Substitutions in a nanobody against a Saponaria officinalis S-protein homolog

The target is an S-protein homolog from Saponaria officinalis: MLKQLLIIILIISSQEFVRCYTIFPARYWIVIENDLSSSDLDVDCKNANLMLNLGTQHVSKKSDFNYTLVSSFFKNDLILCYLTWSINHEKQVQISAFQNSRSFINHECGGRHCFWKVDDGGIYLYNIKHKTYNKWGDWPRK

The starting nanobody is: DVQLVESGGGLVQPGGSLRLSCAASESISSSRSMAWYRQGPGEQRELVAVIFSGGITDYADSVKGRFTISRDNAKNMVYLLMSNLRPEDTAVYYCNRAPSEPWGQGTQVTVSS

Co-folded model of the target and the binder:
């Protein structure tokens, strides 16, 4: 009986532990790369569920910002980030940097690392299945 | 653009170790994340390890506890120390600042008895 339980646990750990581990809370990373040609980027994120503001994080050119959270597939976590050009505050957008939804995790971000990139042309999110950055949105016009 | 050149791959027996190196052609900010990816025969490229700004690291479950990513910003180098290698680790290994173009040529790691 104990040996059979251990064999079942080992089989589960090779296949269903990976699946159970995916169902249980997992750590996600949000990365925002600043690829603007002539500006630094100011990033203000909040977790809507925790009311936690990180304050303005300054992201130099060719650098990135990262944030991590533990979330589960059934939680309704939402990370909102305001992205602002340091040299022109009218260039500002709000992004949903992380949504705990099947659509976002499985189809838009495609993994546990959500890679965002901004450049002069817009805001992009890396899609791991397509192996490319998909354009998420544009900067507002002035 | 910064060029990234991978090296240190080779043929190794199961249980062996290798250290991969990634040389950048220009200075890389210590506040930029760097990562290793791999692509096995007939497989999609997958994230293996990432080192974030500030030195925090994360790993794919398949390599956790066996692989270690590190960086030396003074030398513009990123490393992947691979221990207890298995046949399923056979792949071309790539480093990158982010999962985006350009990709280097990669370095082949072959684990075979």
């Amino acid at each position: 009986m104990l040996k059979q339980l251990l064999i079942i646990i080992l089989i589960i750990s090779s296949q269903e532990f990976v699946r159970c581990y995916t169902i249980f809370p997992a750590r996600y990373w949000i990365v925002i790369e600043n690829d603007l040609s002539s500006s630094d980027l100011d990033v203000d994120c909040k977790n809507a569920n925790l009311m936690l503001n990180l304050g303005t994080q300054h992201v130099s050119k060719k650098s990135d910002f990262n944030y991590t959270l533990v979330s589960s597939f059934f939680k309704n976590d939402l990370i909102l980030c305001y992205l602002t050009w340091s040299i022109n505050h009218e260039k500002q957008v709000q992004i949903s940097a992380f949504q705990n939804s099947r659509s976002f995790i499985n189809h838009e971000c495609g993994g546990r690392h959500c890679f965002w990139k901004v450049d002069d042309g817009g805001i992009y999110l890396y899609n791991i299945k397509h192996k490319t950055y998909n354009k998420w949105g544009d900067w507002p016009r002035k | 653009d910064v060029q990234l050149v991978e090296s240190g791959g080779g043929l190794v027996q199961p249980g062996g170790s290798l250290r991969l190196s990634c040389a950048a052609s220009e200075s890389i900010s210590s506040s930029r994340s760097m990562a290793w990816y791999r692509q096995g025969p007939g497989e999609q490229r997958e994230l293996v390890a990432v080192i974030f700004s500030g030195g925090i690291t994360d790993y794919a479950d398949s390599v956790k506890g066996r692989f270690t990513i590190s960086r030396d910003n003074a030398k513009n180098m990123v490393y992947l120390l691979m221990s207890n290698l298995r046949p399923e680790d056979t792949a071309v290994y790539y480093c990158n600042r982010a999962p985006s173009e350009p990709w280097g040529q990669g370095t082949q790691v072959t684990v075979s008895s």

Every structure here is a computed model of the complex, and every binding outcome is a prediction rather than a measurement.

The first design carries V50A, in the binder's CDR2, and as a result predicted affinity is lost. The valine only grazes target H113, yet with alanine the nanobody cannot be placed reliably on the target. Such a faint contact hardly explains the loss, though the valine may help support neighboring binder side chains. The starting sequence remains the incumbent, meaning the best design so far and the one on which the next is built.

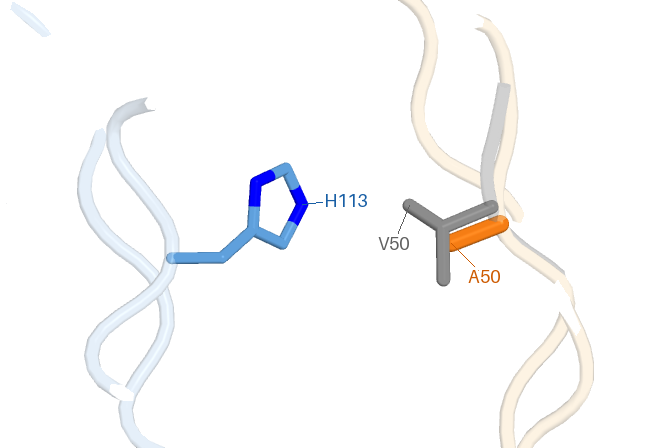
V50A beside target H113, with the old side chain in gray, the new one in orange and the target in blue. Each close-up shows one of several predicted models, with close polar atoms joined by dashes; the text follows the consensus of the predictions, so the two can differ.

Next comes A98Y in CDR3, which you can think of as a predicted upgrade to binding. Alanine just brushes target E33 and Y133, whereas tyrosine lies against target H113 and F115 and hydrogen bonds to H113. The nanobody also shifts, bringing its S33 onto target F115 and its F52 onto target H113. In exchange, binder L47 leaves target H113, binder F52 leaves target N66, and binder S33 loses its backbone hydrogen bond to target D64. A ring with a polar tip plausibly suits this partly aromatic, partly polar patch. A98Y is carried forward.

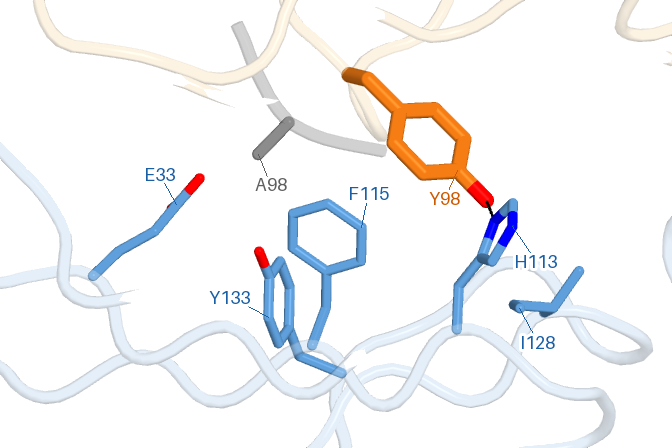
A98Y with target E33, H113, F115, I128 and Y133.

S31K/I56Q, spanning CDR1 and CDR2, renders the binder more potent in the prediction. Binder position 31 still rests on target S63, but trades a hydrogen bond to the backbone of target K62 for a backbone-to-backbone bond with target D64. Binder position 56 stays at the fringe, near target W29 and T68 and now N66. Elsewhere, binder S33 recovers its backbone bond to D64, and binder R32 and F52 settle against target E33 and N66 respectively, while binder S53 loses a hydrogen bond to N66. Better backbone pairing with the target strand may be the benefit, but neither substitution can be credited alone. Both join the incumbent.

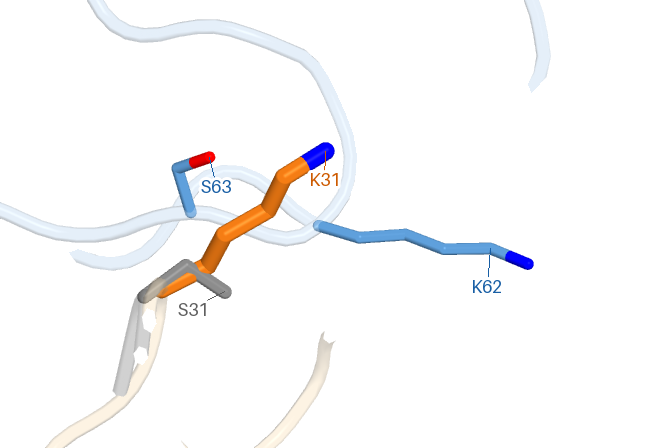
S31K with target K62 and S63.

For the P99I design, in CDR3, predicted affinity falls relative to the incumbent. Proline sits against target F115 and Y126, with a backbone hydrogen bond to Y126. Isoleucine touches both rings and reaches target Y133 too, but the hydrogen bond disappears. Although binder Q56 gains contact with target W29, binder R32 loses its packing against target E33 and its salt bridge to target D35. Proline's rigidity probably holds the loop in a useful shape that extra hydrophobic surface cannot replace. P99 stays.

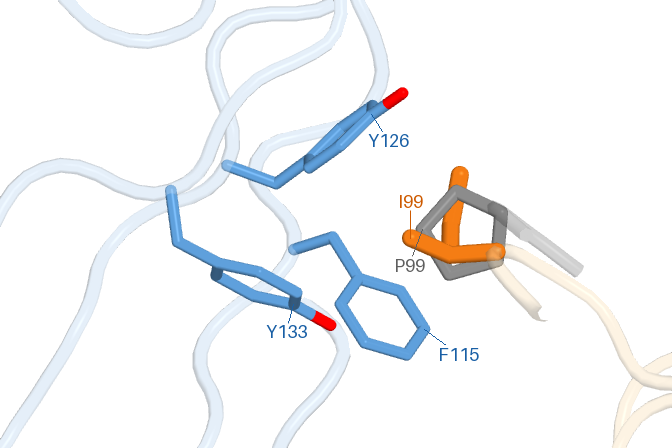
P99I with target F115, Y126 and Y133.

Against the incumbent, R32W/Y98G is predicted to leave the nanobody a much poorer binder. In CDR1, tryptophan lies along target E33, K62 and S63 and keeps a hydrogen bond to the K62 backbone, but it cannot make arginine's salt bridges to target E33 and D35. In CDR3, glycine gives up all that tyrosine does at target H113 and F115. The pose shifts, and new contacts at target W29 and H113 do not compensate. Either the missing charge or the missing ring could be costly, and this design cannot separate them. Neither substitution is kept.

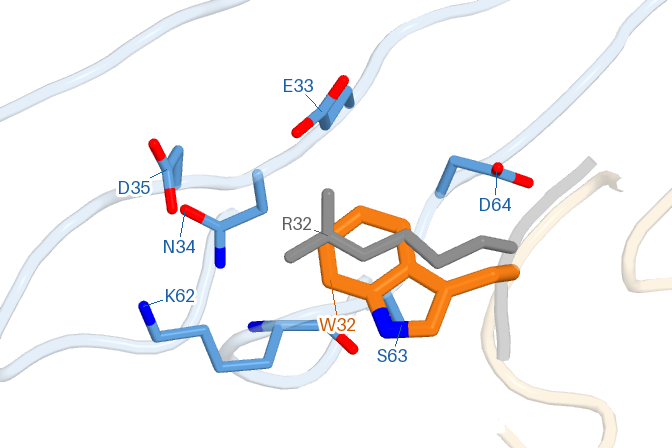
R32W with target E33, N34, D35, K62, S63 and D64.

As a result of G55D in CDR2, predicted affinity is neither appreciably gained nor lost. Neither glycine nor aspartate makes lasting contact with the target, so the added charge presumably has little to act on. The incumbent keeps its glycine.

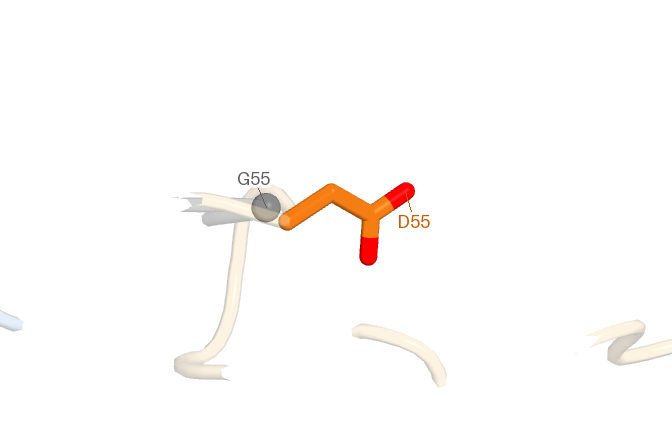
G55D, with no target residue close enough to be drawn.

Think of F52V/D58H, both in CDR2, as a large predicted downgrade. In the incumbent, F52 spreads across target W29, V31, N66 and H113, while binder D58 touches W29 and H113 and hydrogen bonds to the latter. The new design yields no trustworthy model of the complex, so there are no new contacts to compare. Valine is probably too short to cover that surface, and histidine replaces a small acid with a larger, mostly neutral ring, but their shares of the loss are unknown. The incumbent stands.

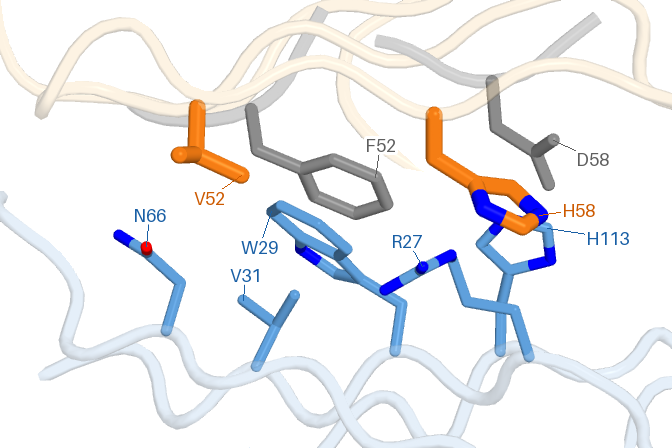
F52V/D58H with target R27, W29, V31, N66 and H113.

S53G, also in CDR2, is predicted to render the nanobody more potent at binding. Serine hydrogen bonds to both the backbone and the side chain of target D64, whereas glycine bonds to D64 through its own backbone. Binder R32 also loses its packing against target E33. The contacts alone do not explain a gain, although glycine's small size and flexibility may let the loop meet the strand with less strain. S53G becomes part of the incumbent.

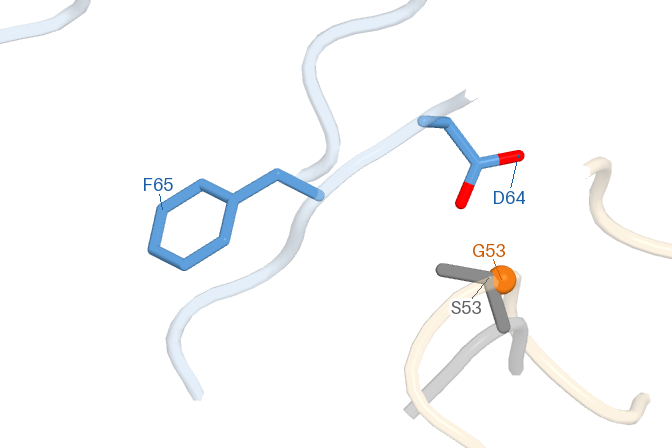
S53G with target D64 and F65.

For G55D, now made on the incumbent that contains G53, predicted affinity stays about level. Binder position 55 again has no consistent partner on the target before or after the change, so the nearby glycine does not seem to have altered its role. The substitution is not retained.

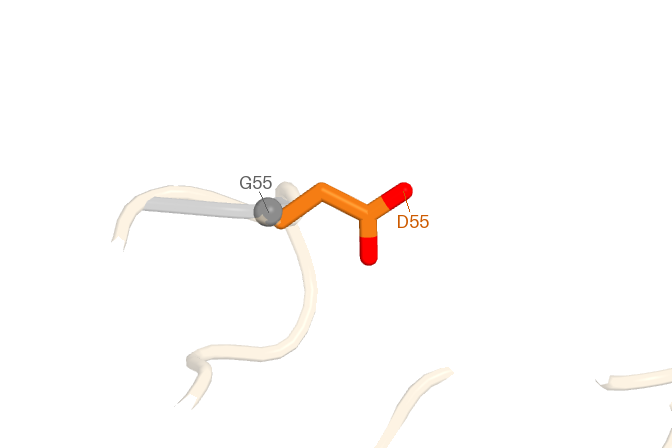
G55D in the binder carrying G53, with no target residue near enough to show.

Against the incumbent, F52M in CDR2 is predicted to give a far poorer binder. Methionine reaches the same target residues as phenylalanine, namely W29, V31, N66 and H113, and the visible loss is a hydrogen bond that binder Q56 makes to N66 in the incumbent. That seems little for so large a drop. A flat, rigid ring likely fits this strand surface more closely than a flexible chain does, even when both have the same neighbors. F52 stays.

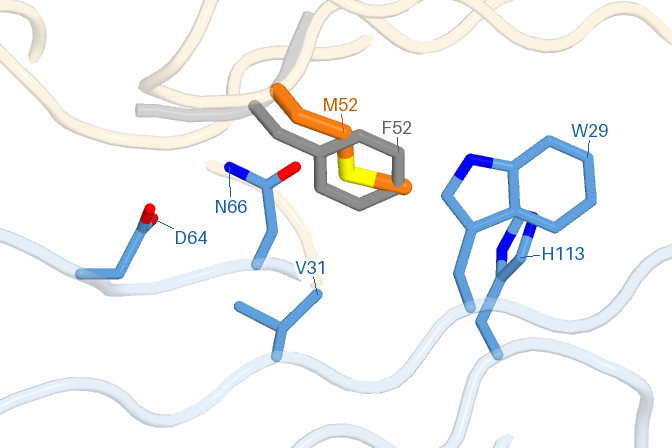
F52M with target W29, V31, D64, N66 and H113.

As a result of D58E in CDR2, a great deal of predicted affinity is lost. Glutamate preserves aspartate's contacts with target W29 and H113, including the hydrogen bond to H113, and adds one to W29. Binder Q56 also gains contact with W29, so the contacts do not account for the outcome. Perhaps the extra methylene forces a strained conformation or buries the charge less favorably. A conservative substitution can evidently add a hydrogen bond and still fare badly, and D58 is retained.

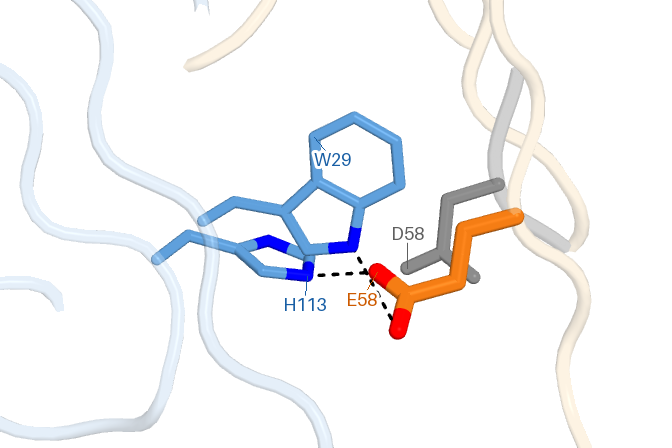
D58E with target W29 and H113.

Think of G54E/G55D in CDR2 as a downgrade to predicted binding. Binder G54 lightly touches target D64 and N66, while neither new acid finds a stable partner. Binder S33 and G53 each lose a hydrogen bond to D64, and binder F52 comes away from N66. Since G55D alone is about neutral on this incumbent, suspicion falls on G54E or on the pair together. Repulsion from the acidic D64 is a reasonable guess at the cause. Both substitutions are dropped.

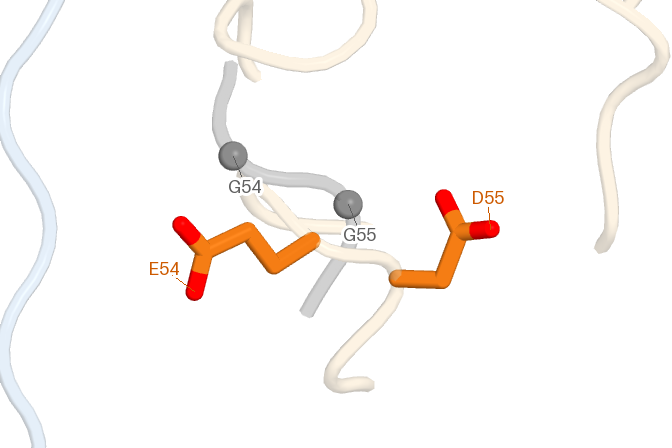
G54E/G55D, with no target residue close enough to be drawn.

Y98L in CDR3 renders the binder much less potent in the prediction. Leucine still meets target F115 but loses both the packing and the hydrogen bond at target H113. The pose moves, separating binder S33 from F115 and binder F52 from H113, and breaking the bond from binder G53 to target D64. Hydrophobic bulk alone appears insufficient here, and tyrosine may set the seating of the whole nanobody by spanning H113 and F115. The incumbent keeps Y98.

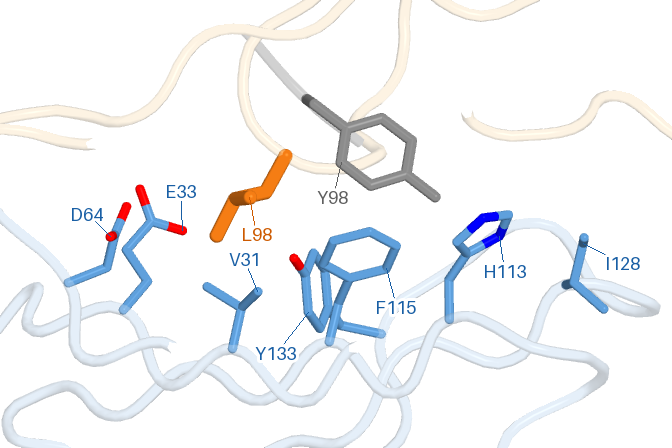
Y98L with target V31, E33, D64, H113, F115, I128 and Y133.

Against the incumbent, S33F in CDR1 is predicted to leave a much weaker binder. Serine hydrogen bonds to target D64 through both its backbone and its side chain, and touches target F115. Phenylalanine contacts more of the target, covering V31, D64, N66 and F115, but makes neither bond. Binder K31 also loses its backbone pairing with D64, and binder F52 and Q56 lose their hold on N66. The ring probably crowds a site that suits a small polar group, so S33 stays.

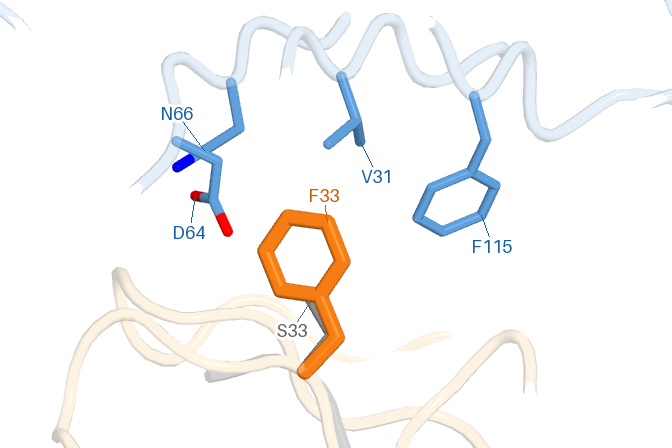
S33F with target V31, D64, N66 and F115, the old binder laid onto the new pose.

As a result of S33A/G55D, in CDR1 and CDR2, predicted affinity is lost. Alanine keeps the contact with target F115 but neither hydrogen bond to target D64, and binder D55 remains unengaged. Binder G53 loses its bond to D64, and binder F52 and Q56 let go of target N66, while binder A60 picks up target F17. With G55D about neutral alone, S33A is the likelier cause. Alanine adds no bulk, which suggests that serine's hydroxyl matters as well as its size. The incumbent is unchanged.

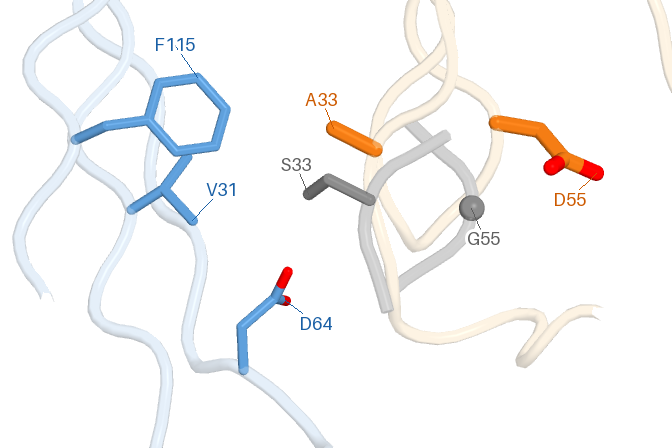
S33A/G55D with target V31, D64 and F115.

Think of G54V in CDR2 as a roughly neutral substitution for predicted binding. Where glycine skims target D64 and N66, valine leans on target F65, with no clear benefit. The position evidently has room for a side chain, which supports charge over bulk as the explanation for G54E/G55D. G54V is not carried forward.

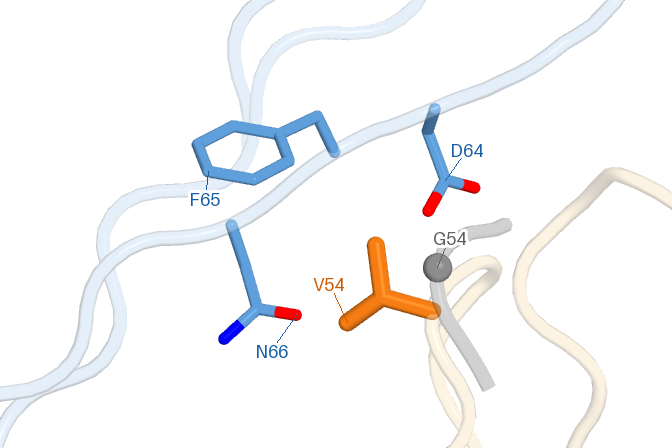
G54V with target D64, F65 and N66.

The best design overall is S31K/S53G/I56Q/A98Y, which has a confidently modeled interface and is predicted to bind far better than the starting nanobody. Its sequence is: DVQLVESGGGLVQPGGSLRLSCAASESISSKRSMAWYRQGPGEQRELVAVIFGGGQTDYADSVKGRFTISRDNAKNMVYLLMSNLRPEDTAVYYCNRYPSEPWGQGTQVTVSS

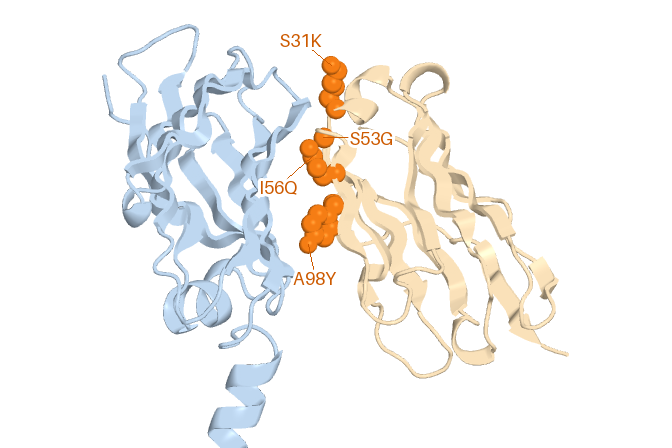
The whole final complex, with the target in pale blue, the binder in pale orange and the side chains that differ from the start as orange spheres.

For this target, the predictions favor aromatic side chains at the center of the interface. Binder F52 covers target W29, V31, N66 and H113, and binder Y98 spans target H113 and F115 while hydrogen bonding to H113. On either side, they favor the short acid of binder D58 at target W29 and H113, and the rigid binder P99 at target F115 and Y126.

They also favor a close polar fit around target D64, supplied by the binder's K31 backbone, a small hydroxyl-bearing S33 and the G53 backbone, with binder Q56 bonding to target N66 nearby. K31 and Q56 are supported only as a pair. Positive charge appears to suit the acidic patch, where binder R32 forms salt bridges with target E33 and D35, and binder R97 with target E33.

The predictions argue against aliphatic replacements for the rings at binder positions 52 and 98, a longer acid at 58, isoleucine at 99, and either bulk or loss of the hydroxyl at 33. Valine at 54 or aspartate at 55 is tolerated without predicted gain, but acids at both positions, in the loop that approaches target D64, are best avoided.